The target is a heat shock protein DnaJ domain protein from Pseudobacteroides.

Target sequence: MGNEELNLMLEKLTKLRDQLVKLNEKTGALDRARGMREEILKVGWKGIMEKYHPDVNTQDPAANELFKMYKFVYEDMKKKMMDM

Starting antibody Fv, numbered sequentially along each chain: VH: EVKLHQSGAELVNPGASVKISCKAPGYFFKGKFIEWVKQRPGHGLEWIGEIFLVSRSINYNEKFKDKATFTADTSSNTAYMQLSSLTSDDSAVYYCAKSNYMYWGQGTTVTVSS VL: DIELTQSPSSMYASLGERVTITCKASQDIGFGLNWFQQKPGKSPKTLIYHLDELQDGVPSRFSGSGSGQDYSLIISSLEFEDMGIYYCLQNLKLPETFGGGTKLELK

Co-folded model of the target and the binder:
């Protein structure tokens, strides 16, 4: 078996793995978004700010990205309510 | 009981300004909204607006946008509301509240002389 | 602005009676309804927040319920200390708005 044939097979397996990882990440993101929506409905945007605002969570390196996710979910919820 | 302390009663002339303070213990202050509420006899309660203390982000009720100004001093754990161009309609008791109204100040009575 | 209409504006009730105070919103406010009690010369006191959650130190005879536009504060067995004025507040949408109040007096 030549090195070219082995490399082609490895490339195909790597692409398949990457596709499966992306699918799993998308599924997890949808579950997180549902959980975030439920939390926002319960405690309101002010409750989310008091808990997750980056300036409240200065020691958490993921605080900015987490808060951006909550903000995106919240703005999407507002758009759907206004389109009614 | 009451964990927010507001400044004392004010008797002021029309056209003047007044600045009401709302002080909290340090462990309460950061990371919370401070709400400001007006109460006139016979008019119930009105929401003036709110300030998010850590970022100083502010939401005003449009009715009070040109009347009230919110500030805060995090080093002294004090929020402030300034009321400008006072008229008799501004005579009321003013409250601050924190943490989704779990804690209320004792109220500050403002009387605008006529 | 979301308008909150409280009913009744005033009422008399007897000790031990079940009391229901209603708050009707001009649109759906979800869990964004809160209830306050105010006694003469005192600051308001939070009773119920997030629709049906009881504030610490508030007797269990108080409860909140409702959905959509129709909300209620219930006192299961009225006590003398429950006299005062009751307010609802919605804080789902800005500006936050209060109901007109319900004065509860002993019969």
């Amino acid at each position: 078996m030549g090195n070219e044939e082995l490399n082609l097979m490895l490339e195909k397996l790597t692409k398949l793995r990457d596709q499966l990882v992306k699918l799993n990440e998308k599924t997890g993101a949808l579950d997180r978004a549902r959980g975030m929506r439920e939390e926002i409905l319960k405690v309101g945007w002010k409750g989310i700010m008091e808990k997750y605002h980056p300036d409240v969570n200065t020691q958490d390196p993921a605080a900015n990205e987490l808060f951006k996710m909550y903000k995106f979910v919240y703005e999407d919820m507002k758009k759907k309510m206004m389109d009614m | 009981e009451v964990k927010l302390h507001q400044s004392g009663a004010e008797l002021v002339n029309p056209g003047a300004s007044v600045k009401i303070s709302c002080k909290a213990p340090g462990y309460f202050f950061k990371g919370k909204f401070i709400e400001w509420v007006k109460q006139r006899p016979g008019h119930g309660l009105e929401w003036i607006g709110e300030i998010f203390l850590v970022s100083r982000s502010i939401n005003y009720n449009e009715k009070f946008k040109d009347k009230a100004t919110f500030t805060a001093d995090t080093s002294s754990n004090t929020a402030y509301m300034q009321l400008s161009s006072l008229t008799s309609d501004d005579s009321a008791v003013y409250y601050c509240a924190k943490s989704n109204y779990m804690y209320w100040g004792q109220g500050t009575t403002v009387t605008v002389s006529s | 602005d979301i308008e909150l209409t409280q009913s009744p504006s005033s009422m008399y009730a007897s000790l031990g009676e079940r009391v229901t105070i209603t708050c009707k919103a001009s649109q759906d406010i979800g869990f964004g309804l809160n209830w306050f009690q105010q006694k003469p010369g005192k600051s308001p006191k939070t009773l119920i927040y997030h629709l049906d959650e009881l504030q610490d130190g508030v007797p269990s005879r108080f409860s909140g319920s409702g959905s959509g536009q129709d909300y209620s504060l219930i006192i299961s067995s009225l006590e003398f200390e429950d006299m005062g004025i009751y307010y609802c507040l919605q804080n789902l949408k800005l500006p936050e708005t209060f109901g007109g109040g319900t004065k509860l007096e002993l019969k």

All structures and outcomes here are computed predictions, and none has been confirmed by experiment.

## Variant 1

What happens with heavy p.Gly31Arg and p.Ser55Tyr? Gly31 grazes target Glu50 and Val56, while Ser55 brushes target His53 and Asp55.

The variant ranks worse than the starting design, which remains the working design. No reliable binding pose emerges. One or both sites may lack room for such a large side chain.

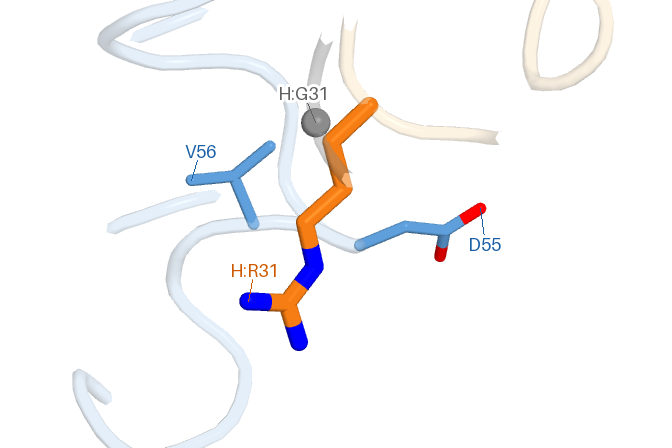
Heavy p.Gly31Arg near target Asp55 and Val56, with the old residue in gray, the new in orange and the target's in blue. In every panel, a dashed line is a polar contact in that particular model; the text counts only contacts that most of the models share.

## Variant 2

How does the design respond to heavy p.Val54Thr with light p.Phe31Asp? Val54 rests against target Asp55, and Phe31 against target Leu41 and Lys42.

The predicted effect is negative, and the complex is too uncertain to read. Both changes make a nonpolar contact residue more polar, which may cost useful packing.

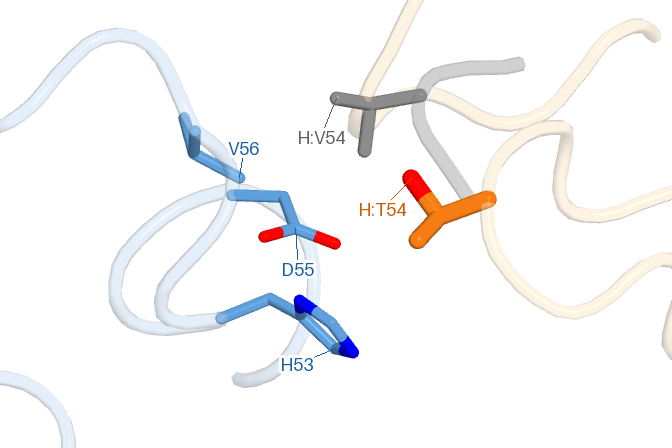
Heavy p.Val54Thr with target His53, Asp55 and Val56.

## Variant 3

What does heavy p.Asn100Gln do in CDR-H3, where the asparagine has no consistent target contact?

The ranking is essentially unchanged, and the change is not kept. The longer glutamine reaches target Lys46, but heavy Lys32 loses its salt bridge to target Glu50. The two effects may cancel.

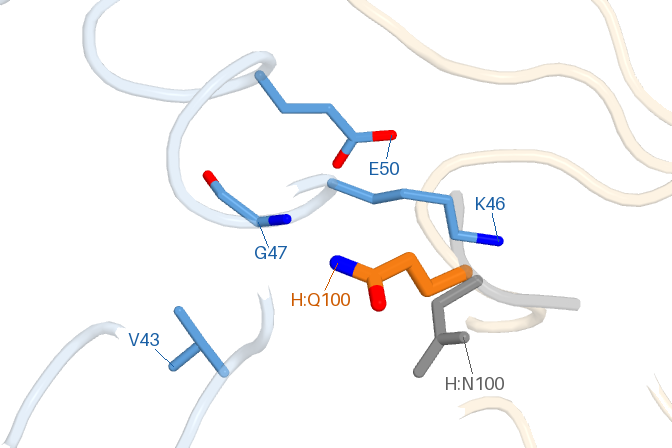
Heavy p.Asn100Gln with target Val43, Lys46, Gly47 and Glu50.

## Variant 4

What follows from heavy p.Phe33Gln? This CDR-H1 phenylalanine lies against target Lys46, Met49 and Glu50, and makes a backbone hydrogen bond to that glutamate.

The variant is expected to be a weaker binder and cannot be placed confidently on the target. A flexible, polar amide is probably a poor substitute for a ring that covers methionine and the carbon stems of two charged residues.

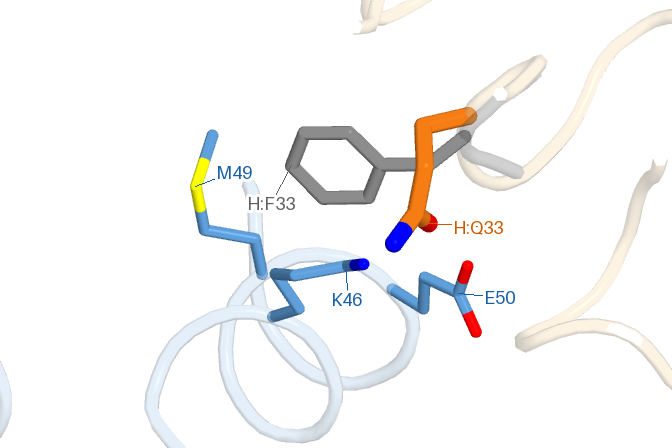
Heavy p.Phe33Gln, overlaid on the working design's pose, with target Lys46, Met49 and Glu50.

## Variant 5

What if heavy p.Ser55Ala accompanies heavy p.Asn100Gln? Ser55 only skims target His53 and Asp55, and Asn100 has no steady partner on the target.

The calculation favors the pair, which enters the working design. Ala55 lightly touches target Met49 and His53. Gln100 again meets target Lys46, and heavy Lys32 again loses its salt bridge. Since glutamine alone makes no difference, the gain seems to need the alanine, by itself or in combination. A methyl group may suit this spot better than a hydroxyl.

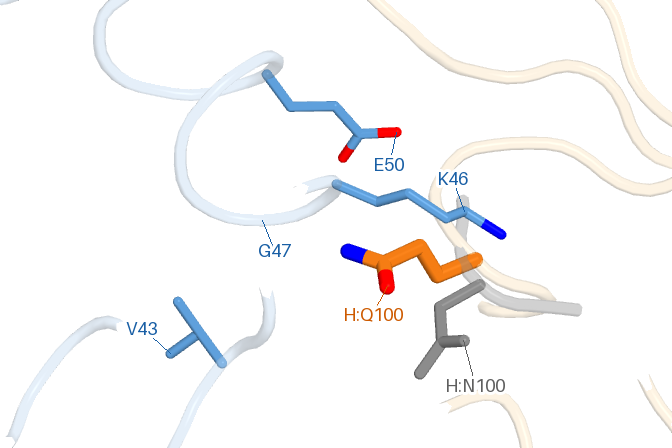
Heavy p.Asn100Gln, one of the two changes, beside target Val43, Lys46, Gly47 and Glu50.

## Variant 6

How do heavy p.Phe52Lys and light p.His50Trp fare? Phe52 covers target Met49, Glu50 and His53. Light His50 contacts target Lys42 and Val43, with a backbone hydrogen bond to the lysine.

This variant ranks far worse, and no dependable pose is found. Replacing an aromatic surface with a charge could be responsible, as could crowding by tryptophan; the two are not tested separately.

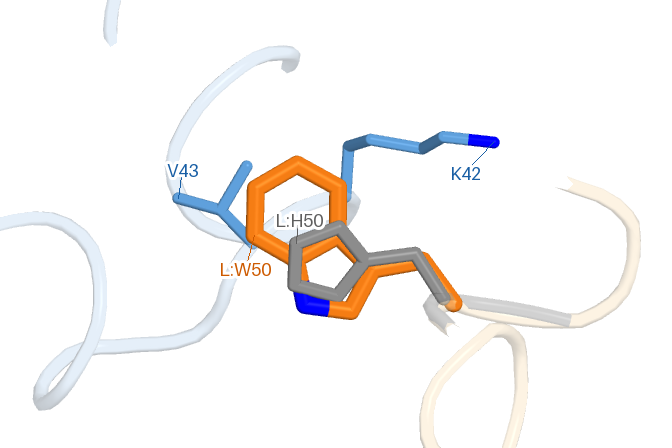
Light p.His50Trp, overlaid on the working design's pose, with target Lys42 and Val43.

## Variant 7

What comes of heavy p.Gly31Asn with heavy p.Phe33Met? Gly31 sits at the fringe of target Glu50 and Val56, while Phe33 presses on target Lys46, Met49 and Glu50.

The predicted effect is strongly negative, leaving the new contacts uncertain. Methionine is hydrophobic but lacks a flat ring. As in variant 4, the ring may be what matters, although the loss of glycine could also contribute.

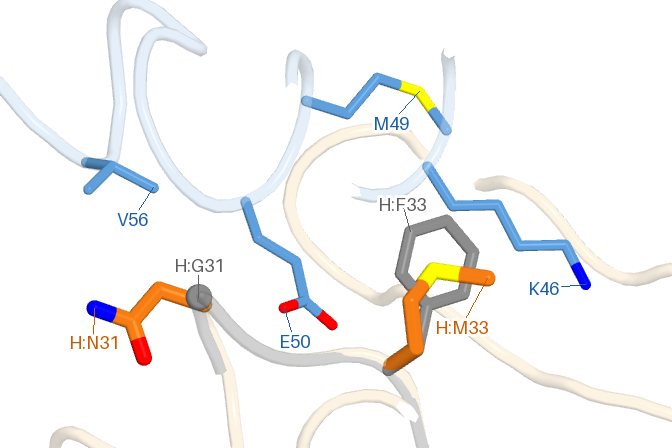
Heavy p.Phe33Met and p.Gly31Asn with target Lys46, Met49, Glu50 and Val56.

## Variant 8

What is the effect of heavy p.Glu50Asp? This CDR-H2 glutamate lies along target Lys46 and forms a salt bridge with it.

The variant is expected to be a stronger binder and becomes the working design. Aspartate keeps the salt bridge with less packing, and light Phe31 regains a contact with target Leu41 seen in the starting design. The shorter acid may hold the lysine while letting the two surfaces settle together.

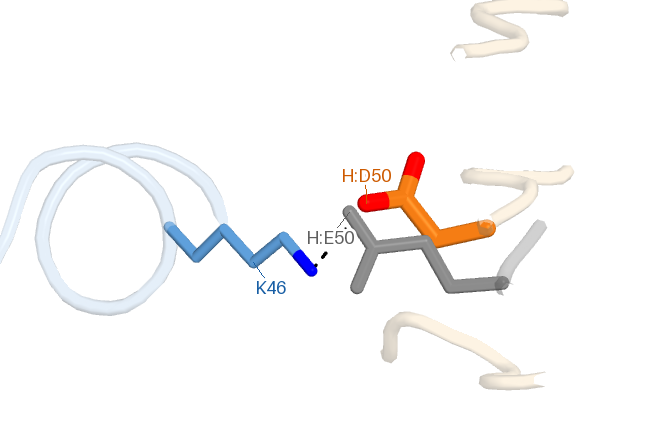
Heavy p.Glu50Asp with target Lys46.

## Variant 9

Where do heavy p.Ala55His and light p.Glu53Leu lead? Ala55 now sits against target His53, while light Glu53 lies beside target Lys42 and pairs with its charge.

The pair is disfavored by the calculation. His55 contacts target His53 and hydrogen-bonds to it, but light Leu53 makes no lasting contact. Losing the salt bridge probably outweighs the new hydrogen bond, though the histidine may carry its own cost.

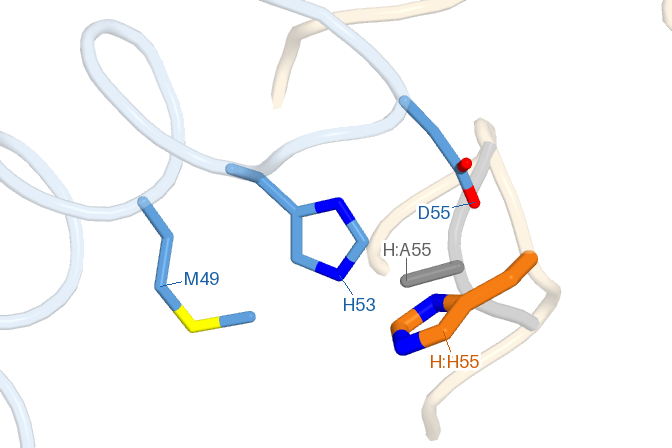
Heavy p.Ala55His with target Met49, His53 and Asp55.

## Variant 10

What do heavy p.Lys30Met and light p.Leu94Met do? Neither original residue, in CDR-H1 and CDR-L3 respectively, engages the target steadily.

The predicted effect is neutral, so the working design stands. Neither methionine finds a stable contact, which suggests that both sites lie outside the binding surface.

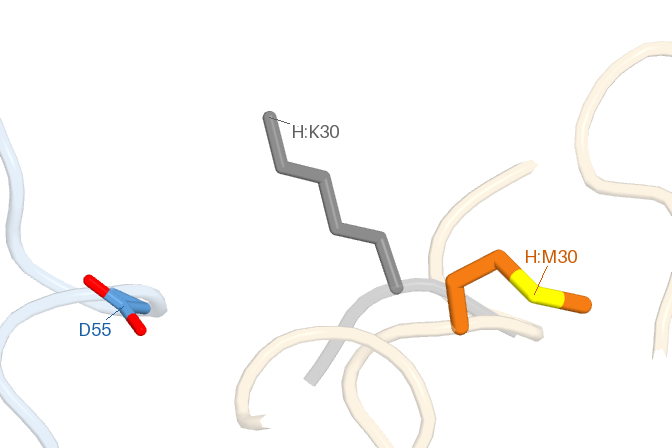
Heavy p.Lys30Met with target Asp55.

## Variant 11

How does light p.Phe31Tyr compare, given that this CDR-L1 ring leans on target Leu41 and Lys42?

It ranks about the same and is not adopted. Tyrosine touches the same two residues, so the ring appears to do the work and the hydroxyl to add little.

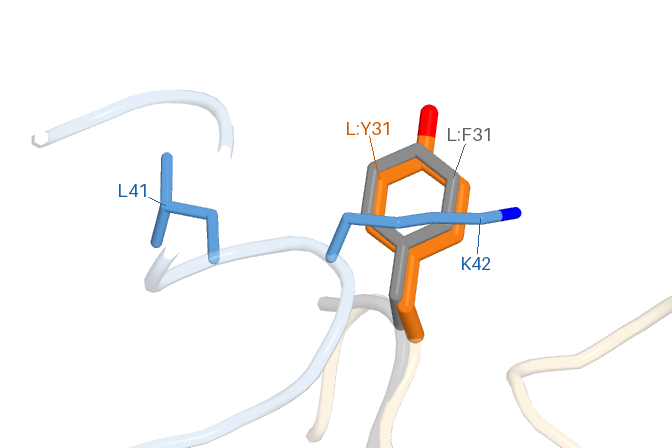
Light p.Phe31Tyr with target Leu41 and Lys42.

## Variant 12

What results from heavy p.Gln100Tyr with light p.Phe31Ile? Gln100 contacts target Lys46, and Phe31 covers target Leu41 and Lys42.

A much weaker binder is expected, with no trustworthy pose. Tyrosine may be too bulky beside target Lys46, or branched isoleucine may fail to replace the flat ring.

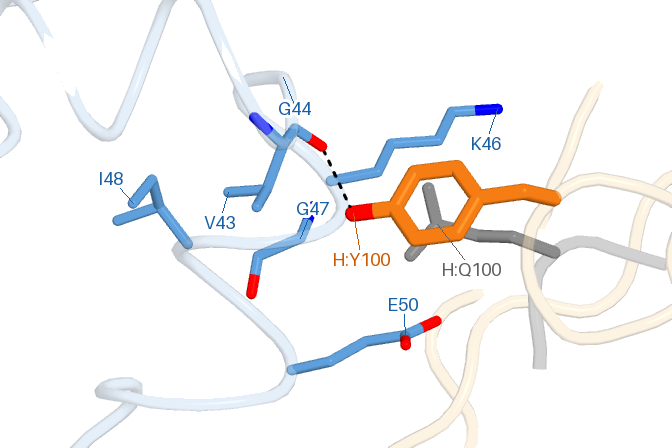
Heavy p.Gln100Tyr among target residues including Val43, Lys46, Gly47 and Glu50.

## Variant 13

What happens with light p.Gly30Tyr and p.Leu92Phe? Gly30 in CDR-L1 has no regular target contact, and Leu92 in CDR-L3 just reaches target Met81.

The predicted effect is positive, and both changes are carried forward. Tyr30 settles against target Leu41 and Met81, and Phe92 also meets Met81. The rings probably bury more of this hydrophobic patch, though neither can be credited alone.

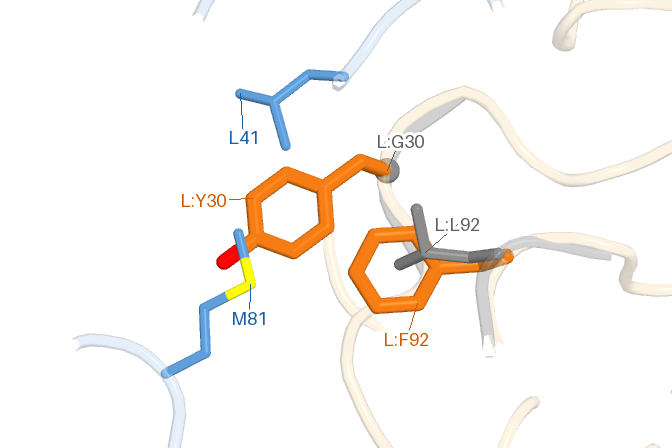
Light p.Gly30Tyr and p.Leu92Phe with target Leu41 and Met81.

## Variant 14

How do light p.Ile29Val and p.Phe31Tyr act together? Ile29 makes no steady target contact, whereas Phe31 rests on target Leu41 and Lys42.

The calculation shows no real preference, and neither change is retained here. Val29 stays out of the interface and Tyr31 preserves the ring's contacts, so the target likely meets much the same surface.

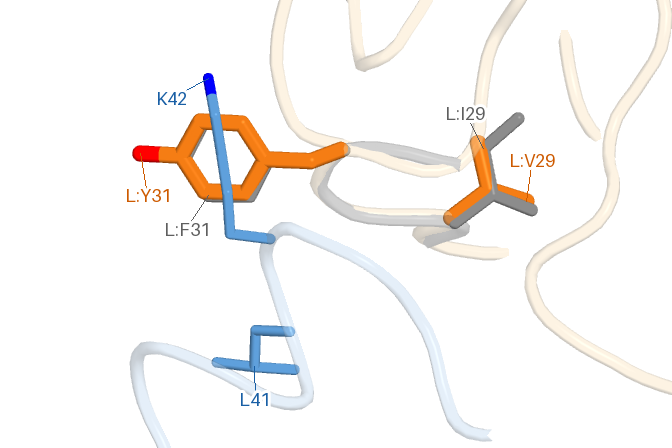
Light p.Phe31Tyr and p.Ile29Val with target Leu41 and Lys42.

## Variant 15

What does light p.Phe31Tyr do alone, now that light Tyr30 is its neighbor? The phenylalanine still contacts target Leu41 and Lys42.

The ranking hardly moves, and phenylalanine stays. Tyrosine again keeps both contacts, suggesting that either ring serves here.

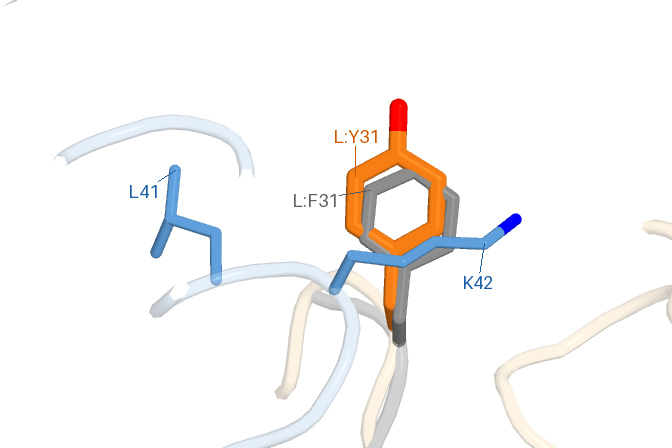
Light p.Phe31Tyr beside target Leu41 and Lys42.

## Variant 16

What follows from heavy p.Asp50Trp and p.Ser57Ile? Asp50 forms a salt bridge with target Lys46, and Ser57 grazes target Met49.

The variant ranks worse. Trp50 lies against target Lys46 without pairing its charge, and Ile57 only brushes target Met49 and His53. Target Glu50 gains a hydrogen bond from heavy Gln100 but loses the backbone one with heavy Phe33. The new contacts plausibly fail to repay that loss and the missing salt bridge.

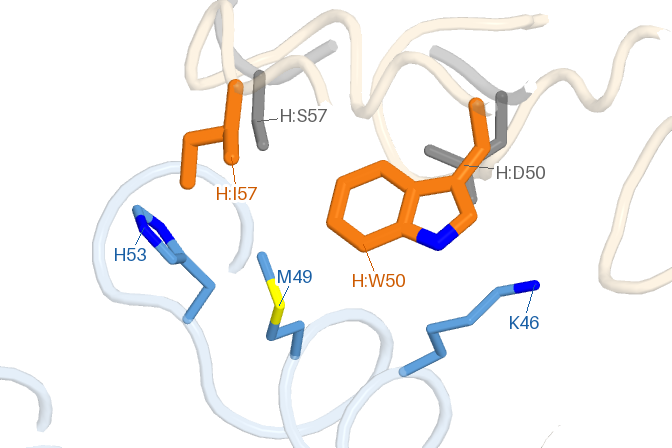
Heavy p.Asp50Trp and p.Ser57Ile with target Lys46, Met49 and His53.

## Variant 17

How do heavy p.Leu53Pro and light p.Ile29Val fare, when neither original residue holds a consistent target contact?

The pair is favored by the calculation and is kept. Neither new residue engages the target, so contacts do not explain the gain. The valine seems neutral in variant 14, which hints that proline helps, perhaps by stiffening CDR-H2, but proline is not tested alone.

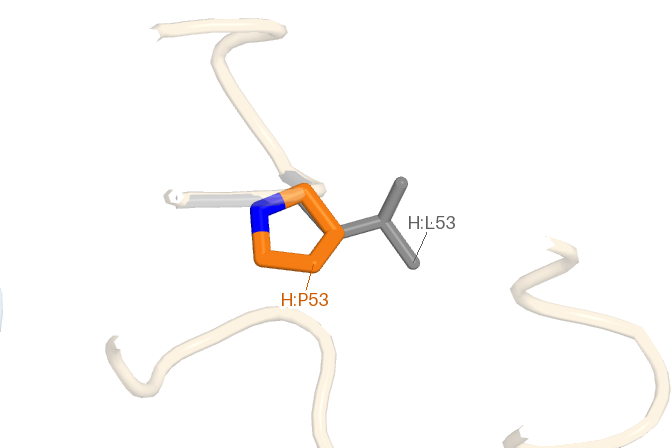
Heavy p.Leu53Pro, with no target residue near enough to draw.

## What the predictions favor

Variant 17 is the best design overall and ranks far better than the start, with a moderately confident predicted interface. It carries heavy p.Glu50Asp, p.Leu53Pro, p.Ser55Ala and p.Asn100Gln, and light p.Ile29Val, p.Gly30Tyr and p.Leu92Phe.

Final design: VH: EVKLHQSGAELVNPGASVKISCKAPGYFFKGKFIEWVKQRPGHGLEWIGDIFPVARSINYNEKFKDKATFTADTSSNTAYMQLSSLTSDDSAVYYCAKSQYMYWGQGTTVTVSS VL: DIELTQSPSSMYASLGERVTITCKASQDVYFGLNWFQQKPGKSPKTLIYHLDELQDGVPSRFSGSGSGQDYSLIISSLEFEDMGIYYCLQNFKLPETFGGGTKLELK

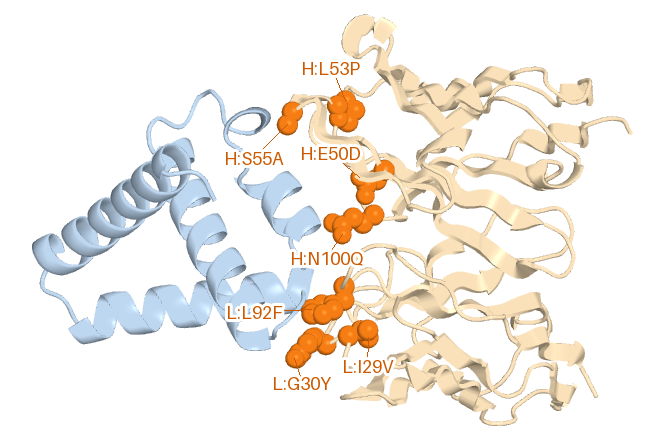
The final complex, with the target in pale blue, the binder in pale orange and side chains that differ from the start as orange spheres.

The predictions favor acids around two target lysines. Heavy Glu35, heavy Asp50 and light Glu96 pair with target Lys46, while light Asp52 and Glu53 pair with target Lys42. At heavy position 50, the shorter acid is preferred.

They also favor rings over the target's helical surface. Heavy Phe33 and Phe52 cover the area around target Met49 and Glu50, and light His50 meets target Lys42 and Val43. Light position 31 takes phenylalanine or tyrosine, and light Tyr30 and Phe92 together extend the coverage to target Met81. Compact heavy Val54 and Ala55 suit the edge by target His53 and Asp55, and heavy Gln100 fits beside target Lys46.

The changes to avoid are those that remove these rings or the acids at heavy 50 and light 53. Added bulk at heavy 31, 55 or 100, or at light 50, also appears unfavorable, although that evidence comes only from paired changes.